A helical minibinder against a bacterial VOC family protein

The starting design is a 76-residue minibinder that lays two helices across the strands and neighboring loops of a bacterial VOC family protein. All structures and binding outcomes here are predictions, with no experimental measurements behind them.

Target sequence: MVKAIPDGYHTLTPYLVVGDAAKAIEFYRKAFGVTEIMRMVEPGGKRIMHAELMVGDSRLMLSDTYAEMGGKNPKDLKGTPVTVHVYSEDADALAARASKAGAKIIMPVAEMFWGDRFGKVKDPFGHEWSIATHVKDLTPAQFAKAAAAAFEQHEALQKKAPARKKATAKKKATKKRK

Starting design: GREALIAEAREAFDEAFDAFRRRLKAVAARGDEDGDEMEELKFIFEELHFSIIPQRFRFAKDDDDGLRRLIAELRR

In silico complex, binder last:
């Protein structure tokens, strides 16, 4: 009997386009510990037409950019509207590993009001990754309370951000210690 | 045997891609990137990239008739 969703796949699989897929595979191995399932190299060339990686329990597909066929990558577009979300056993360790491999930390990992440790990185090819570990289950009431507190704290920090980069930020921090 | 069919399918793919590349180069040299041949080449590229090779090689390797059909399709 043929399985409509083959073993090793789930309903969704990200397919990324990058400027240098061979280097991207090496980066993803270092950053996320991926296993390379396969790559199909363009005959007579070096570009990768298709590659598949295993990331934890999920597949990740990618290819080089074929601009002559209308392909574009995040550097061509100067951005991307997509973030690939990664749950992991240790978001802090994974984000640090990704940074050591060459990713830019765009949001440091921190505990969020919704019960995850969460951060974001941008890889050298322009793709964005959110990285999280679920650390706390909240009831709906706990969630609402935590959300309200977090929004209040966020608004307070936005009002103080310019002052914390100046001498007045030190004065305000000293007063709060009282 | 099956290993010979897999090798033949890979050769057929390489031949099809080489033919595609030669035609693409000729279109670019003539400056006909907006013509009917370029549209045909885009369709062929889609078949080589997404339809024929990743799915058929991965899933047809245990089906000799499937491999023979793939080889014939690539050589069309």
């Amino acid at each position: 009997m043929v399985k409509a969703i083959p073993d090793g796949y789930h309903t969704l699989t990200p397919y990324l386009v990058v400027g240098d897929a061979a280097k991207a595979i090496e980066f993803y191995r270092k950053a996320f510990g991926v296993t390379e399932i396969m790559r199909m190299v363009e005959p007579g060339g070096k570009r990768i037409m298709h590659a598949e990686l295993m990331v934890g329990d999920s597949r990740l597909m990618l290819s080089d950019t074929y601009a002559e066929m209308g392909g574009k990558n995040p550097k061509d577009l100067k951005g991307t509207p997509v973030t690939v979300h990664v749950y992991s056993e240790d978001a802090d360790a994974l984000a640090a590993r990704a940074s050591k491999a060459g990713a830019k930390i765009i949001m440091p990992v921190a505990e969020m009001f919704w019960g995850d440790r969460f951060g974001k990185v941008k890889d050298p090819f322009g793709h964005e990754w959110s990285i999280a570990t679920h650390v706390k289950d909240l009831t709906p009431a706990q969630f609402a309370k935590a959300a309200a507190a977090a929004f209040e704290q966020h608004e307070a920090l936005q009002k103080k951000a310019p002052a914390r980069k100046k001498a007045t930020a030190k004065k305000k921090a000293t007063k709060k210690r009282k | 045997g099956r290993e010979a069919l897999i090798a033949e399918a890979r050769e057929a793919f390489d031949e099809a891609f080489d033919a595609f590349r030669r035609r693409l180069k000729a279109v670019a040299a003539r400056g006909d990137e907006d013509g009917d041949e370029m549209e045909e080449l885009k369709f062929i590229f889609e078949e080589l990239h997404f339809s024929i090779i990743p799915q058929r090689f991965r899933f047809a390797k245990d089906d000799d008739d499937g491999l023979r059909r793939l080889i014939a399709e690539l050589r069309r």

On the binder's first helix, Phe13 and Phe17 cover a patch formed by target Met40, Glu42, Pro43 and Met49, while Phe20 and Leu24 meet target Met69. On the second, Phe45 rests against target Tyr66 and Met69, and Phe57 against target Met40. Binder Arg21, His49 and Arg58 supply polar contacts. Each variant is built on and compared with the current lead, initially this design.

Changing Arg21 to Glu is predicted to be harmless but brings no gain. This first-helix arginine hydrogen-bonds to the backbone of target Pro43. Glutamate gives up that bond and puts a negative charge near target Glu42. Elsewhere, binder His49 gains packing against target Tyr15, and binder Met38 loses target Met69. Exposure to water may soften the repulsion, and the starting design remains the lead.

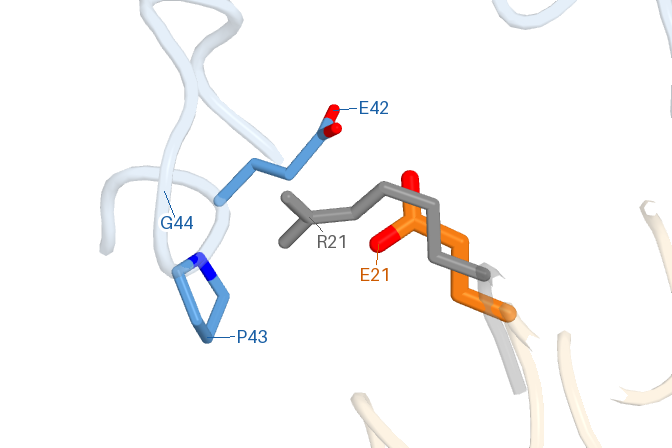
Arg21 to Glu beside target Glu42, Pro43 and Gly44, with the old side chain gray, the new one orange and target residues blue. In every panel, a dashed line is a polar contact in that particular model; the text follows the consensus of the predictions, so the two can differ.

With Phe13 to Leu, predicted affinity decreases. The phenylalanine reaches from the first helix to target Met40, Pro43 and Met49, and flexible methionine side chains generally fit well around an aromatic ring. Leucine cannot be placed reliably, so it is only an inference that it covers this patch less fully. Phe13 stays.

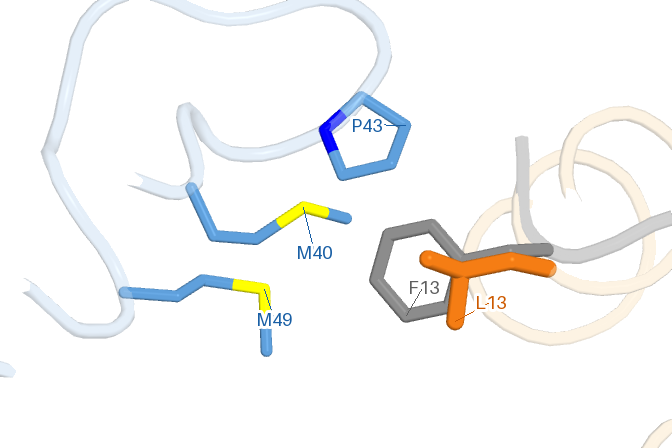
Phe13 to Leu, shown with target Met40, Pro43 and Met49.

His49 to Asp is computed to be unfavorable. From the second helix, histidine hydrogen-bonds to target Tyr15 and the backbone of target Met49, and also leans on that methionine. The aspartate's position is uncertain, but a plausible cost is stripping water from a negative charge in a partly nonpolar site. The lead keeps histidine.

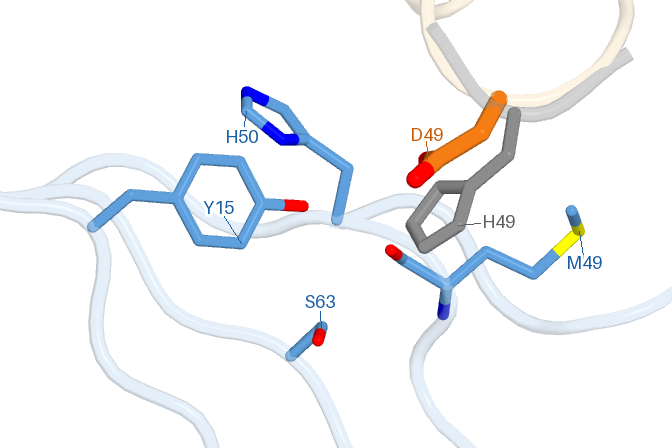
His49 to Asp among target Tyr15, Met49, His50 and Ser63.

Phe50 to Gln leaves predicted affinity about the same and is not adopted. The second-helix ring lies against target Tyr15, whereas glutamine finds no lasting partner. Binder His49 picks up packing on that tyrosine, which may offset the loss, or the original contact may simply be worth little.

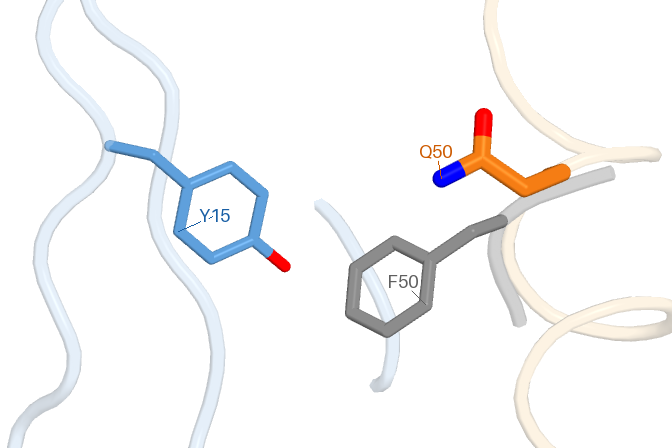
Phe50 to Gln next to target Tyr15.

The Arg21 to Val variant is computed to be neutral, so the lead stands. Valine's side chain cannot reproduce arginine's hydrogen bond to the backbone of target Pro43, and its own placement is unresolved. The outcome suggests that this bond contributes little.

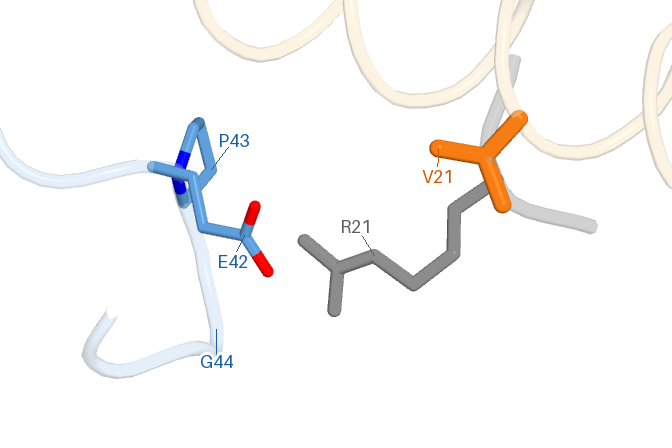
Arg21 to Val near target Glu42, Pro43 and Gly44.

Pro54 to Leu is predicted to be harmless, without displacing the lead. Proline sits in the second helix against target His50. Leucine usually suits a helix better because it retains a backbone hydrogen-bond donor, but with no dependable position for it, the contacts cannot explain why no benefit appears.

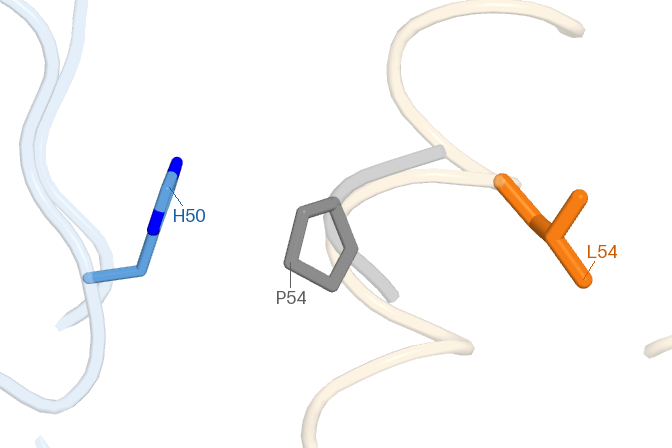
Pro54 to Leu by target His50, with the variant laid onto the earlier design's pose.

Predicted affinity hardly moves on changing Arg21 to Ser. The hydrogen bond to the backbone of target Pro43 disappears, and the short serine makes no consistent contact in its place. The link from this position to the target loop again looks dispensable, and the lead is unchanged.

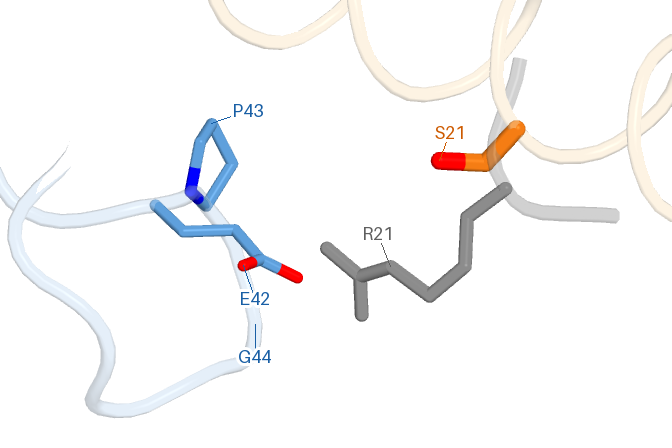
Arg21 to Ser alongside target Glu42, Pro43 and Gly44.

Arg56 to Phe is predicted to be helpful. The arginine, on the second helix, has no persistent contact with the target, while phenylalanine settles against target Met40. Binder Arg10 also comes to touch Met40, and binder Phe57 reaches target Met38. Exchanging a charge for a nonpolar ring probably lets the binder close more snugly over this methionine-rich strand. This variant becomes the current lead.

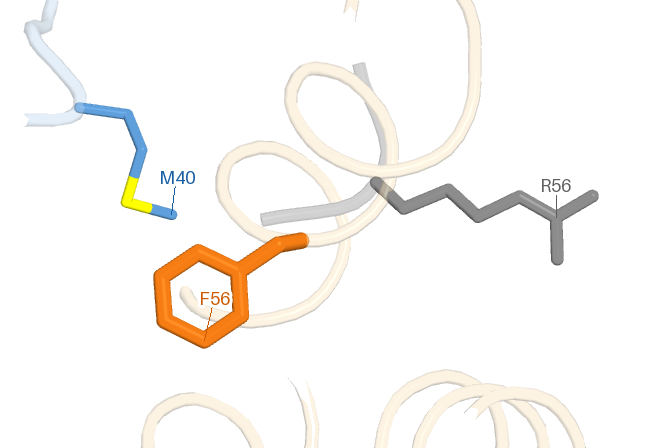
Arg56 to Phe at target Met40, with the old binder laid onto the new pose.

On that background, Arg21 to Ala is computed to make little difference. In the current lead, arginine forms a salt bridge with target Glu42 as well as its bond to the Pro43 backbone. Alanine keeps neither, which suggests that these polar interactions do little more than replace those available from water. The substitution is not carried forward.

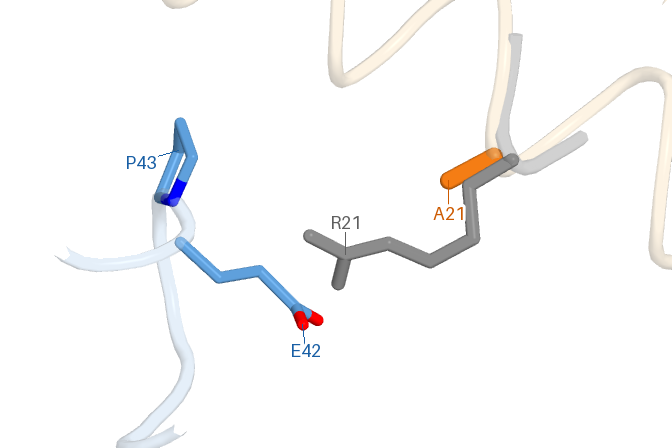
Arg21 to Ala, shown with target Glu42 and Pro43.

His49 to Pro is predicted to be harmless, though no improvement. In this lead, histidine hydrogen-bonds to the backbone of target Met49, while proline rests against target His50 instead. Binder Arg10 and Phe56 both lose touch with target Met40. Given those losses and proline's tendency to disturb helices, the contacts do not readily explain the tolerance. The lead stays as it is.

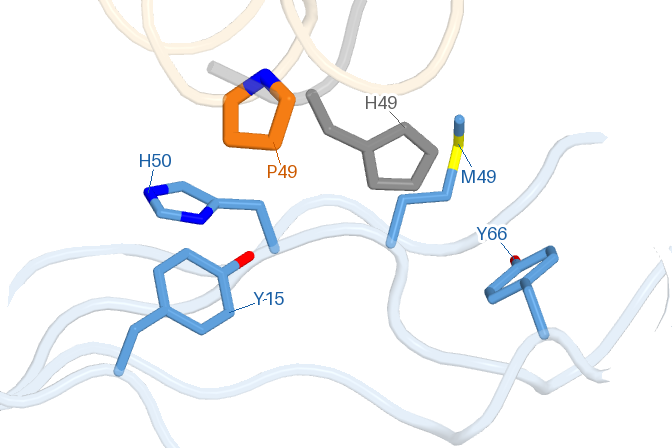
His49 to Pro among target Tyr15, Met49, His50 and Tyr66.

With Phe17 to Trp, predicted affinity increases. Tryptophan preserves this first-helix position's contacts with target Glu42, Pro43 and Met49 and extends to target Tyr66. The larger ring system probably helps by spanning the surface between two target loops. Binder Arg21 loses its bond to the backbone of target Pro43, an interaction that already appeared expendable. The current lead now carries Trp17 and Phe56.

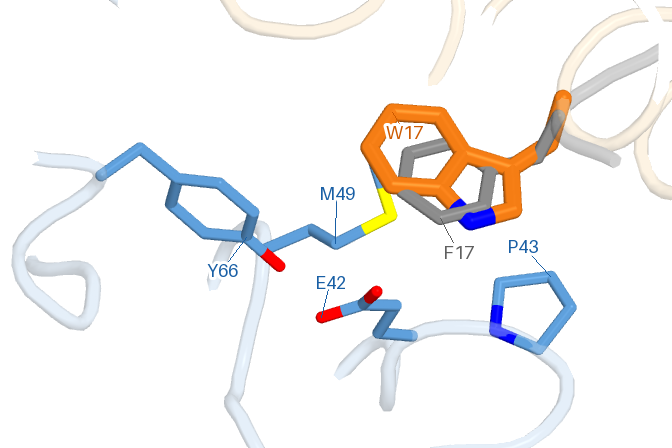
Phe17 to Trp with target Glu42, Pro43, Met49 and Tyr66.

Phe50 to Ile is computed to be neither favorable nor unfavorable, and phenylalanine is retained. Isoleucine does not maintain the contact with target Tyr15, and the salt bridge between binder Arg21 and target Glu42 also goes. Since both a polar and a branched nonpolar replacement are tolerated, the ring at position 50 seems to add little.

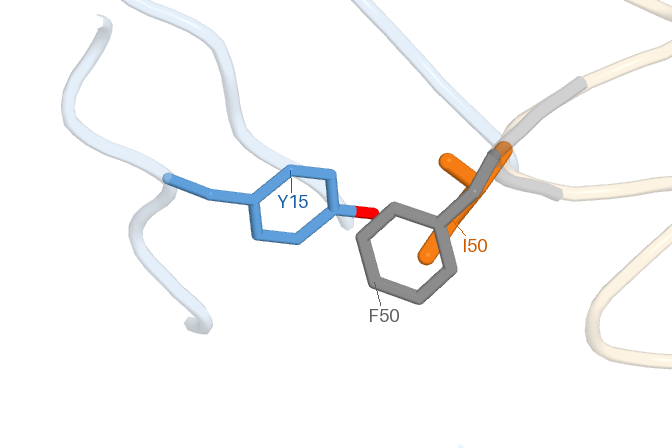
Phe50 to Ile beside target Tyr15.

Changing Leu41 to Ile is predicted to be harmful. Leucine, on the second helix, only grazes target Met69, whereas isoleucine makes fuller contact, so the contacts do not account for the decline. Isoleucine branches next to the backbone and may fit the helix or the binder's own packing less well. Leu41 remains.

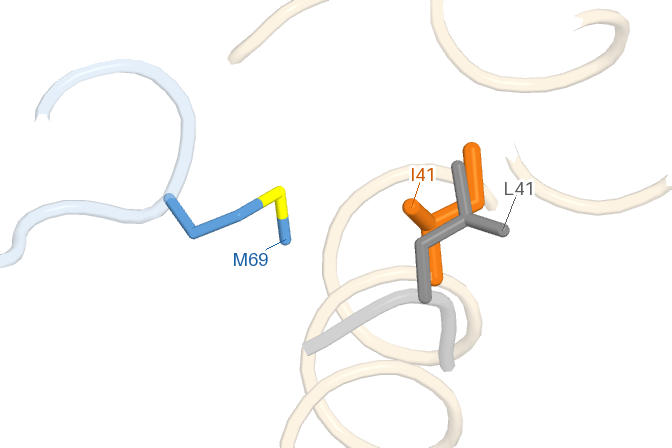
Leu41 to Ile near target Met69.

For Arg58 to Tyr, predicted affinity decreases. In the starting design this second-helix arginine hydrogen-bonds to target Tyr9 and forms a salt bridge with target Glu52, but in the current lead it only lies against target Pro6. Tyrosine does the same, leaving the cause unclear. Loss of a longer-range attraction to Glu52 is one possibility. The lead keeps arginine.

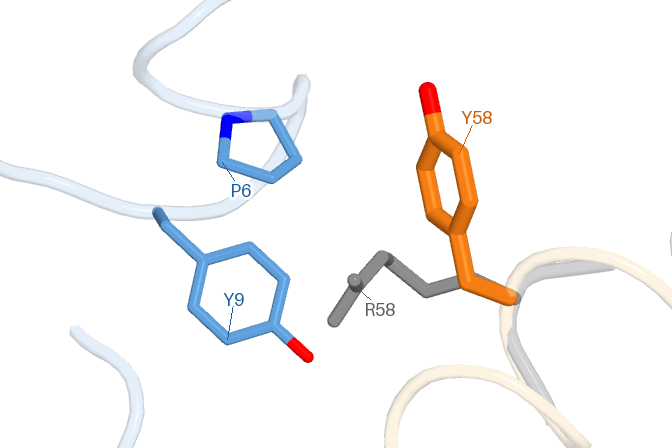
Arg58 to Tyr, shown with target Pro6 and Tyr9.

His49 to Gln is computed to be favorable. Glutamine gives up histidine's packing on target Tyr15 but preserves the hydrogen bonds to that tyrosine and to the backbone of target Met49, and adds one to target Ser63. Its flexible amide, able both to donate and to accept, plausibly matches these polar groups better than a rigid ring. Elsewhere, binder Phe45 gains contact with target Met49, while binder Leu24 and Arg58 part from target Glu68 and Pro6, respectively. Gln49 is kept.

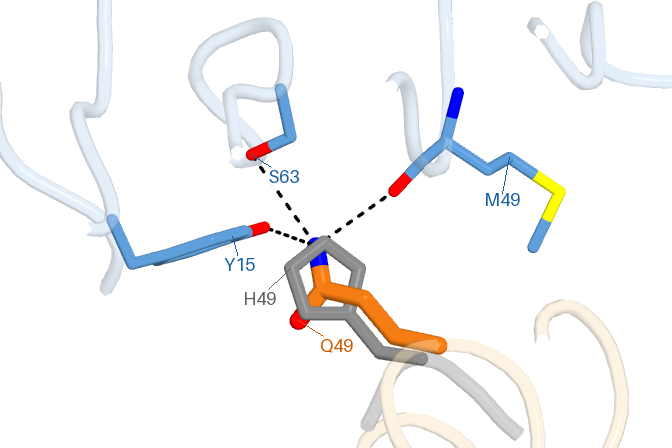
His49 to Gln with target Tyr15, Met49 and Ser63.

The best design overall combines Arg56 to Phe, Phe17 to Trp and His49 to Gln, and is predicted to bind far better than the start.

Final design: GREALIAEAREAFDEAWDAFRRRLKAVAARGDEDGDEMEELKFIFEELQFSIIPQFFRFAKDDDDGLRRLIAELRR

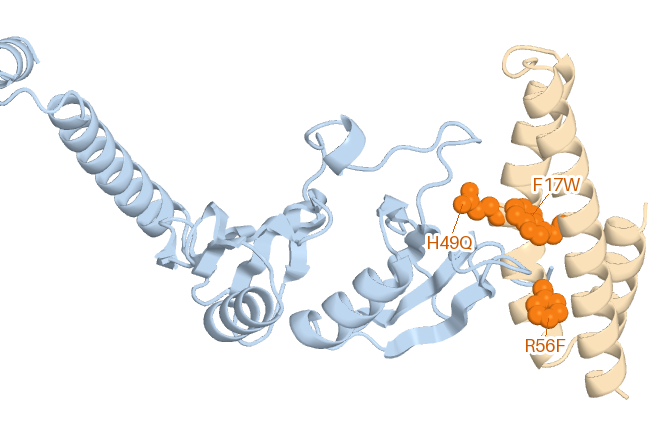
The final complex, with the target pale blue, the binder pale orange and the side chains that differ from the start as orange spheres.

The predictions favor a binder that covers this target's methionine-rich surface with large nonpolar side chains. On the first helix, that means phenylalanine at 13 over target Met40, Pro43 and Met49, and tryptophan at 17 reaching across to target Tyr66. On the second, phenylalanine is preferred to arginine at 56, although its contact with target Met40 is not evident in the final complex and its benefit may be indirect. Binder Phe45, Ile53 and Phe57 also cover target methionines, but their importance is untested. Within this nonpolar face, position 49 does best with a neutral amide that bonds to target Tyr15, Ser63 and the Met49 backbone.

Binder positions 21, 50 and 54 tolerate the replacements tried without gaining from them. The predictions argue against shrinking Phe13 to leucine, placing a negatively charged aspartate at 49, using isoleucine at 41, or trading Arg58 for tyrosine.